User: What surface of the target does this 68-residue minibinder cover?

The target is a nucleotidyltransferase domain-containing protein from Bacillota: MRDLSQIKEKIGHLQTFFHQQRQVMTVYIFGSFGTSEQSPLSDIDLAVLFDSNLSLLDELRFAAEVSSVLGRDDVDVINLNKAPVYIQHRAIYSGSRIYEKTPEKTQDFIENVLEEYHDYEFIYRKFQDDCRLGLMEEYLDG

The starting binder is: MTEEELRAEIRRALRRYERFKRYAIDFLEEEGDDNPDDLNALEELAAWFLEQDINNALKRRYIEQARQ

The predicted pose of the binder on its target:
């Protein structure tokens, strides 16, 4: 279980903010933040499922608002709608869900990800086991 | 963030992207995997990380401008 006590109050503020955003369906926090591998320089990685495509400008505005709510500039917001299935699967399996507007939308997303991930599971699992997978973790954790 | 600083961030992101692609190629070679679908999947992941690096730089610039 991920430890979010460092930002507990801010998580409540984020949930209120996400509820007010009609397009936000599901949010996970993932990466090293709140885990035993966290360092003082770890970014906060948020993976967000939207109900529709956002323009680049809308994504930037959303990310800036999230940074403002958390009072931190080291927050990465990942658009799950556009992410490769490897990242989507990582968010679901390694992340902690901190917001869900509609359980049915979350369930549909998870089912689609698992179906697509199955096609690539062999190569992704082997790649993850290789020492070179650490490079990908550095990108996700900041 | 100045235009010059943004361009420097993009150049750094491109270098990371090229390194990731080289790692993916070497990995598949060591595994004896010549399936083009496997290479395509890893290259798509590399391209996505590049896009994230660029978008994060744009976000920082946007935040700095909004604070003025």

Model: Two binder helices cover a mostly helical surface, where hydrophobic patches lie beside acidic side chains. All structures and binding outcomes here are computed from models of the complex, not measured. Each variant is compared with the parent sequence, meaning the best design so far.

User: Binder D38 rests against target I123, and binder L42 against target F127. If D38W and L42R were the only changes, would binding remain the same?

Model: No, it is predicted to fall sharply, and the binder has no reliable placement. Pressing a charge against F127 or crowding I123 could be responsible, but the two swaps are not separated.

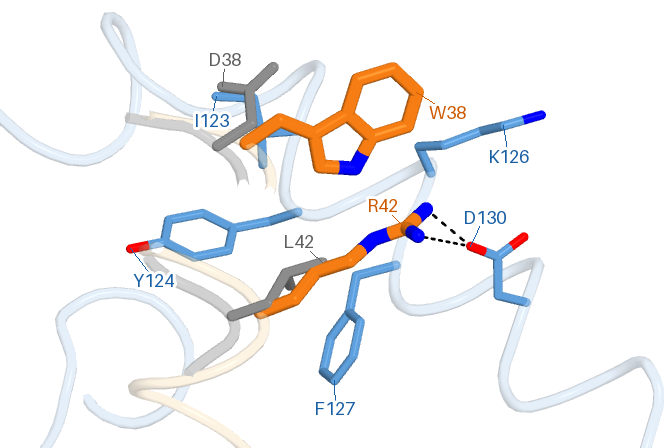
Binder L42R and D38W near target I123 and F127, with old side chains gray, new ones orange and target residues blue. These views use one predicted model apiece and draw its polar contacts as dashes; a bond that most other predictions lack is treated as absent in the text.

User: Binder W48 sits on target I78, A83, P84 and I87, binder Q52 grazes that same I78, and binder R67 pairs with target D73. Would a W48D, Q52V, R67H variant be preferred?

Model: No, the parent sequence is predicted to bind far better. No dependable arrangement emerges. An aspartate on a hydrophobic patch is a plausible cause, though all three swaps may contribute.

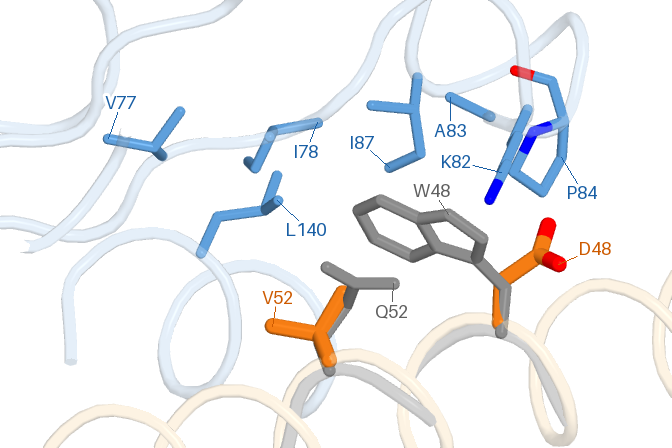
Binder W48D and Q52V, laid onto the earlier design's pose, near target I78, P84 and I87.

User: Binder Q52 only brushes target I78, and binder N55 only brushes target L56 and L60. Would Q52R with N55K bind any differently?

Model: Yes, more strongly in the prediction, so this becomes the parent sequence. Binder R52 forms a salt bridge with target D76, while binder K55 lies against target L56 and pairs with target E59. These opposite charges probably outweigh the new lysine's closeness to target K82, although neither swap is tested alone.

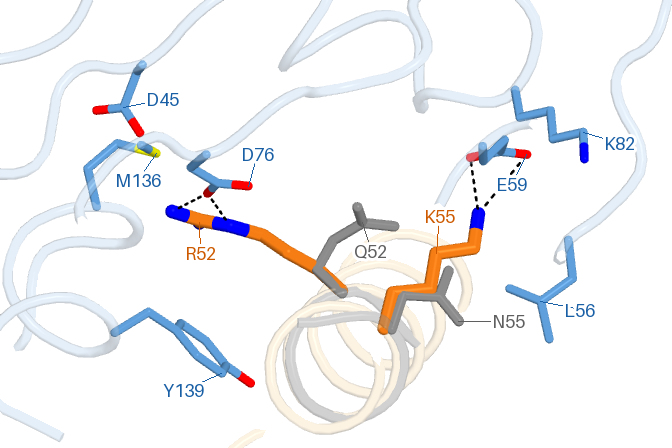
Binder N55K and Q52R near target L56, E59, D76 and K82.

User: Binder K59 touches target A63 and hydrogen-bonds to the backbone of target V75. What's the effect of K59E?

Model: Negative, as modelled. The glutamate touches target L60 and A63 but loses the backbone bond, and binder L58 loses its contact. A carboxylate cannot donate a hydrogen bond as lysine does, and nearby target D73 may repel it.

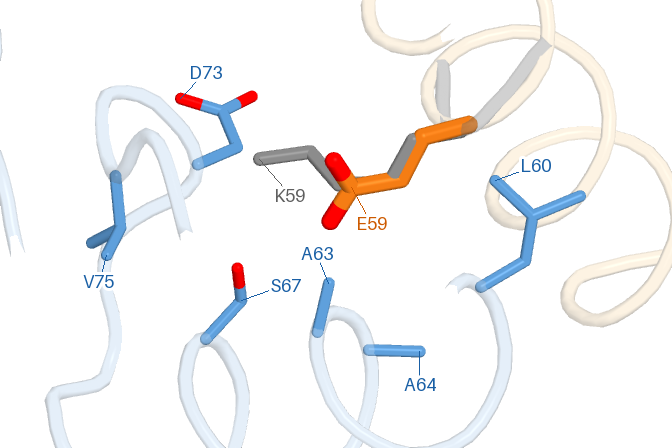
Binder K59E near target A63, D73 and V75.

User: Binder R16 and F49 both touch target Y139, and binder Y62 touches target A64. Do R16V, F49M and Y62E improve binding?

Model: No, predicted binding is much worse, with no trustworthy placement. Removing two aromatic rings may cost packing, but there are no reliable contacts to show which swap matters.

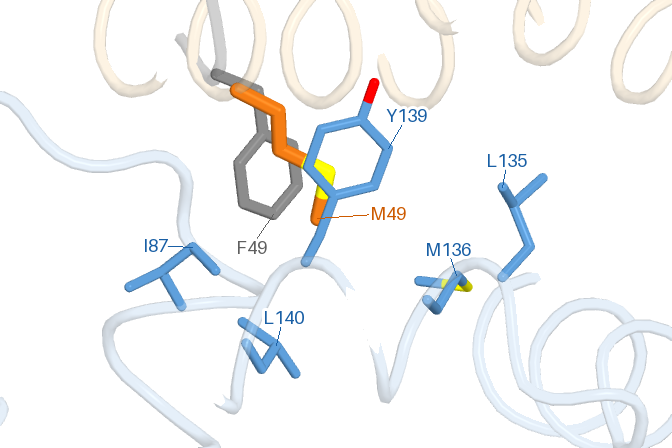
Binder F49M near target I87, M136 and Y139.

User: Binder K55 pairs with target E59, and binder K59 bonds to target V75. What consequence do K55D and K59N have?

Model: Binding is expected to become far weaker, and the binder's position is uncertain. An aspartate facing target E59 would likely turn attraction into repulsion, while asparagine may be too short to reach the target backbone.

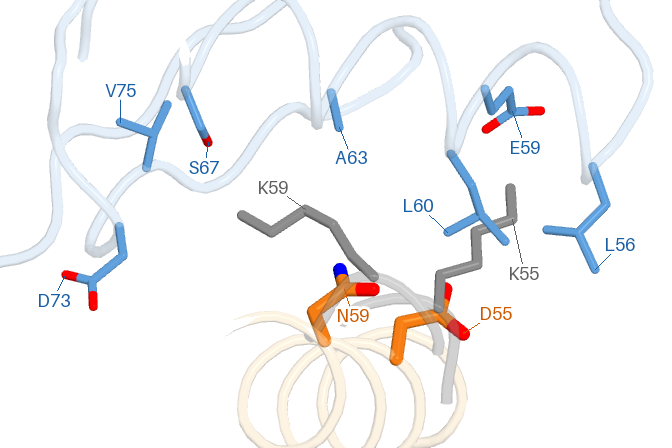
Binder K59N and K55D near target E59, A63 and V75.

User: Binder W48 covers the patch around target P84, and binder R67 pairs with target D73. With W48L and R67Y, would binding remain the same?

Model: No, the prediction is a large decrease, without a convincing bound arrangement. Leucine is hydrophobic but offers less surface than tryptophan, and tyrosine cannot keep the salt bridge. Either loss could matter.

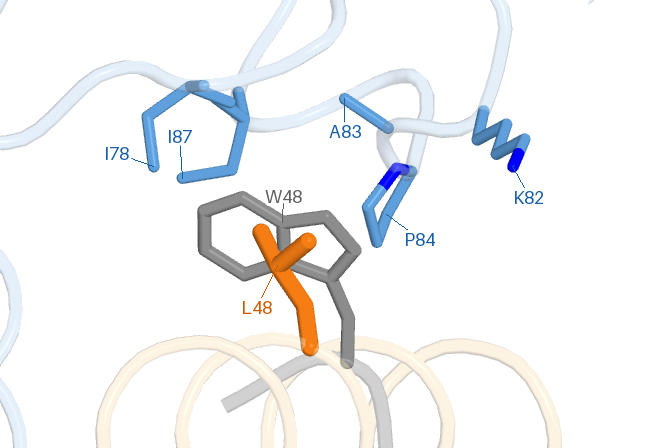
Binder W48L near target I78, A83, P84 and I87.

User: Binder Y23 touches target F127 and C131, binder L42 touches target Y124 and F127, and binder L45 touches target Y86 and I87. Would a Y23I, L42I, L45W variant be preferred?

Model: No, the models strongly favor the parent sequence. Binder I23 shifts to target G134, binder I42 loses target Y124, and binder W45 spreads across target P84, Y86, F127 and Q128. Several other contacts disappear, suggesting that this surface needs a matching shape as well as hydrophobicity.

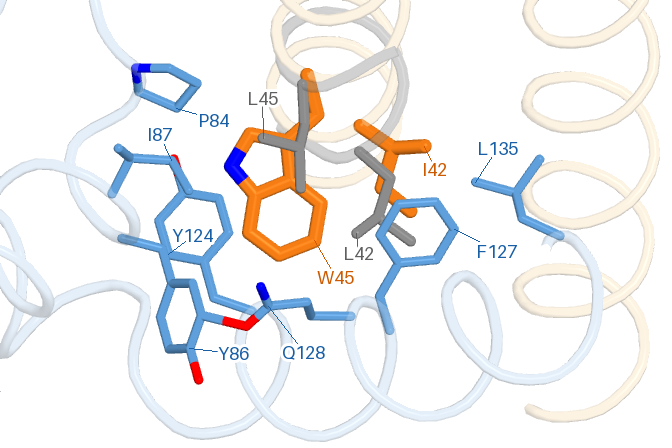
Binder L45W and L42I near target Y86, Y124 and F127.

User: Would L42V alone, replacing the leucine against target Y124 and F127, bind any differently?

Model: Yes, more weakly by prediction. Valine keeps target F127 but loses Y124, as isoleucine does. Both branch close to the backbone, so leucine's more distant branching probably spans the two rings better.

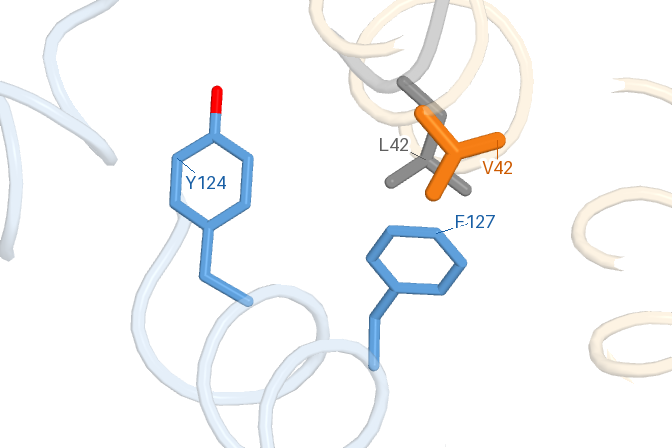
Binder L42V near target Y124 and F127.

User: Binder L28, L58 and R67 meet target I123, L60 and D73, respectively. What's the effect of L28W, L58Y and R67N?

Model: Strongly negative in the prediction. None of the new residues holds a consistent contact. The larger rings may not fit where the leucines sit, and asparagine gives up the charge pair, but their shares of the loss are unknown.

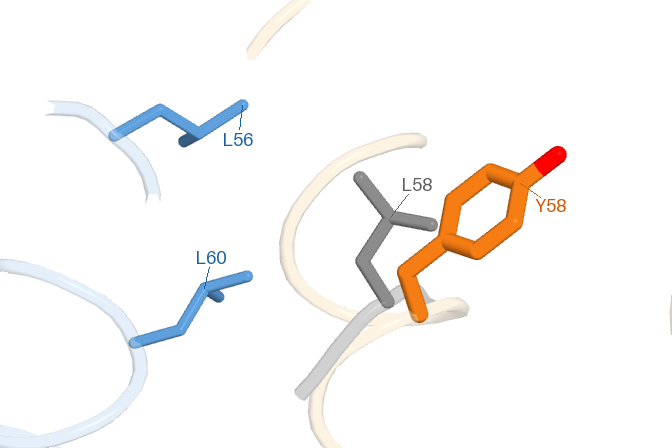
Binder L58Y near target L56 and L60.

User: Binder F49 lies against target Y139, and binder K59 engages target A63 and V75. Do F49Q and K59N make binding better?

Model: No, computed binding is worse. Binder Q49 has no stable partner, and binder N59 only skims target L60, A64 and S67. Losing the bond to target V75 is a possible reason, even though binder N56 gains one to target D76.

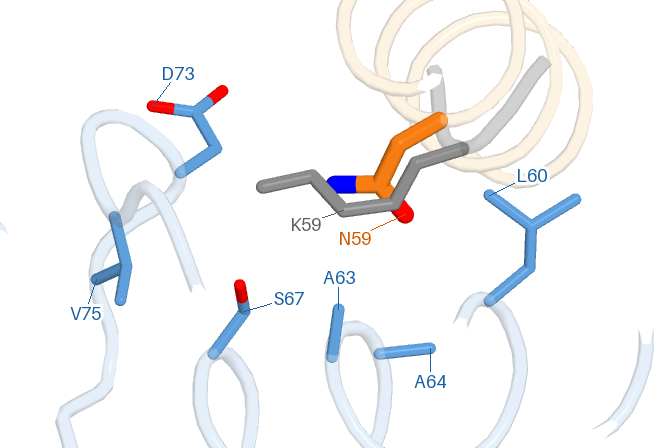
Binder K59N near target L60, A64, S67 and V75.

User: In the parent sequence, binder N56 hardly reaches target D76. What consequence does N56R have?

Model: Predicted binding becomes stronger, and the swap is carried forward. Arginine forms salt bridges with target D43 and D76, while binder K59 gains a bond to the backbone of target D73. A long, positive side chain seems well suited to this acidic cluster, and here the gain belongs to a single swap.

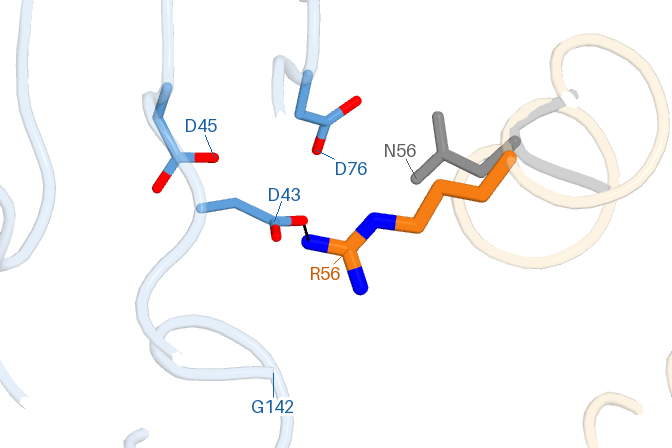
Binder N56R near target D43, D45 and D76.

User: Binder Y23 touches target F127, C131 and L135 and bonds to target D130, while binder E30 has no regular partner. Binder K59 bonds to target S67 and the backbone of target D73 and V75. With Y23R, E30R and K59Q, would binding remain the same?

Model: Yes, it is predicted to stay about the same, so the parent sequence stands. Binder R23 keeps target F127 and C131, and binder R30 pairs with target D130. Of the lysine's hydrogen bonds, glutamine keeps the one to target V75. Gains and losses may be cancelling.

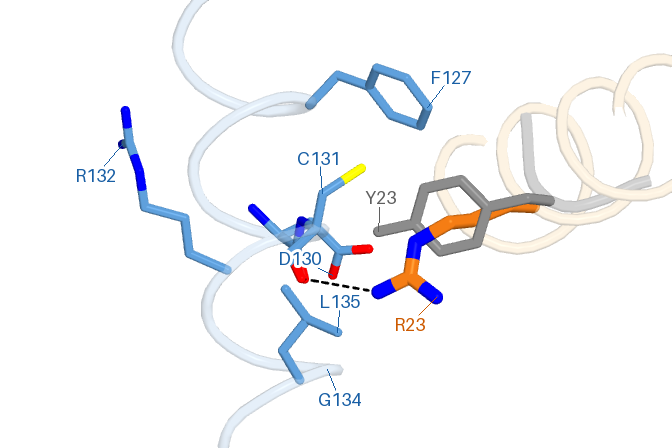
Binder Y23R near target F127, D130 and C131.

User: Binder W48 still covers target I78, A83, P84 and I87. Would W48L alone bind any differently?

Model: Yes, far more weakly in the models. Leucine retains only target P84 and I87, and binder R52 loses its salt bridge to target D76. The broad tryptophan ring appears to fill the patch and may also help position its neighbors. This swap could therefore explain much of the earlier loss alongside R67Y.

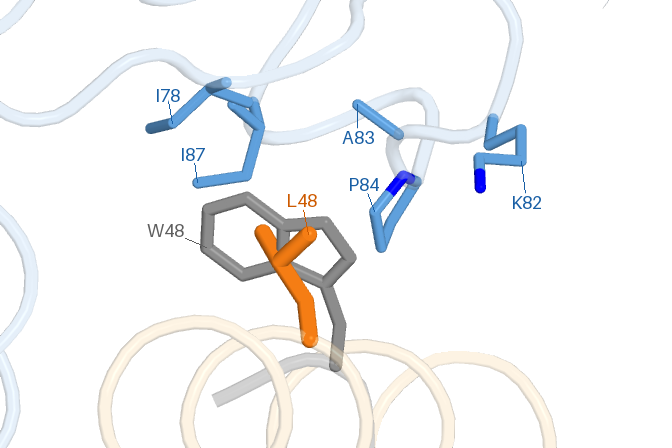
Binder W48L beside target I78, A83, P84 and I87.

User: Binder R19 has no lasting contact, and binder L58 rests on target L60. Would an R19Y, L58F variant be preferred?

Model: No, the parent sequence is expected to bind far better. Binder Y19 reaches target L135, but binder F58 loses its hold and binder R52 loses its salt bridge. Both aromatics tried at 58 lose target L60, hinting at a poor fit, though neither is tested alone.

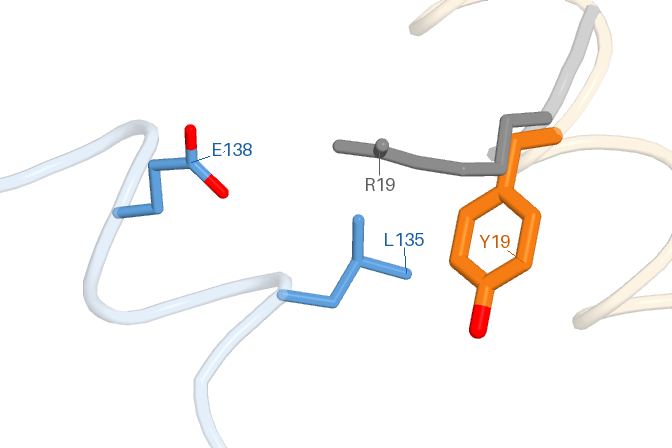
Binder R19Y near target L135 and E138.

User: Binder Y17 and E30 lack consistent contacts, and binder D38 touches target I123. What's the effect of Y17R, E30R and D38H?

Model: Positive, as predicted, and all three enter the parent sequence. Binder R30 pairs with target D130, binder H38 touches target Y120 and I123, and binder R17 finds no steady partner. The charge pair and added packing plausibly help, but no swap earns sole credit.

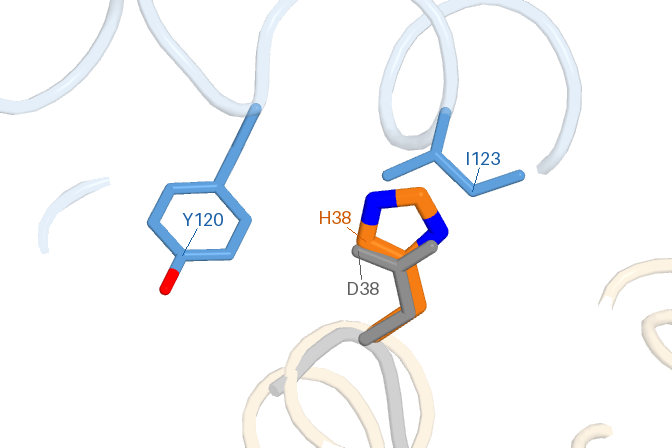
Binder D38H near target Y120 and I123.

User: Binder F49 now only grazes target I87. Does F49Q improve binding?

Model: No, predicted binding stays about the same, and the swap is not kept. Glutamine lightly brushes target E138 and Y139, and binder R56 loses a salt bridge to target D45. The ring seems dispensable here, which points toward K59N in the earlier F49Q pair, although the parent sequence differs.

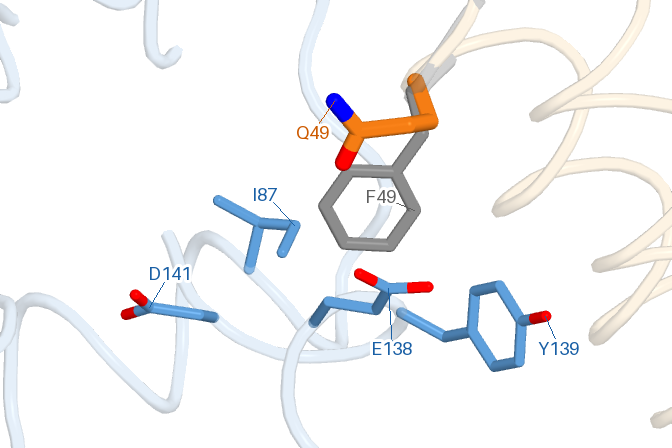
Binder F49Q near target I87, E138 and Y139.

User: Which design is best overall?

Model: The one carrying Y17R, E30R, D38H, Q52R, N55K and N56R, which has a confidently modelled interface and is predicted to bind far better than the start.

Its sequence is: MTEEELRAEIRRALRRRERFKRYAIDFLEREGDDNPDHLNALEELAAWFLERDIKRALKRRYIEQARQ

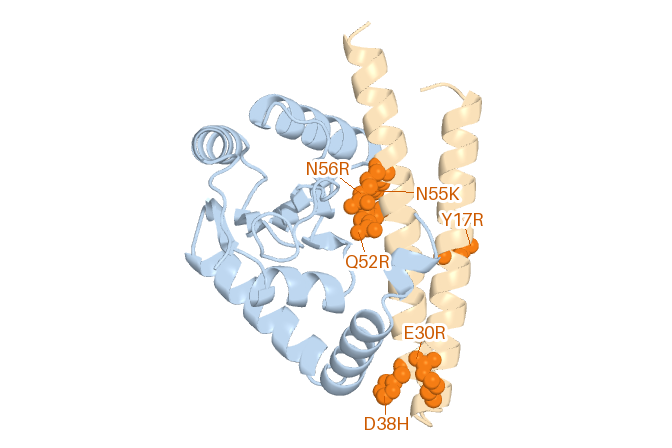
The whole final complex, with the target pale blue, the binder pale orange and side chains that differ from the start as orange spheres.

User: What does this target want from a binder?

Model: The predictions favor a closely fitted hydrophobic core. Single swaps support tryptophan at binder position 48, over target I78, A83, P84 and I87, and leucine at 42, against target Y124 and F127. Binder Y23, F27, L28, L45, L58 and Y62 extend the packing, though their individual worth is untested.

Around that core, they favor long, positive side chains facing the target's acids. The clearest is binder R56, against target D43, D45 and D76. Binder R30, R52 and K55, facing target D130, D76 and E59, have support only in combinations, as does binder H38. Binder position 59 seems to need a long hydrogen-bond donor that reaches the target backbone.

The predictions argue against shrinking binder W48 or L42 and against an acid at 59. Less certainly, they also disfavor an acid at binder position 55, charges at 42 or 48, and bulky rings in place of the leucines at 28, 45 and 58.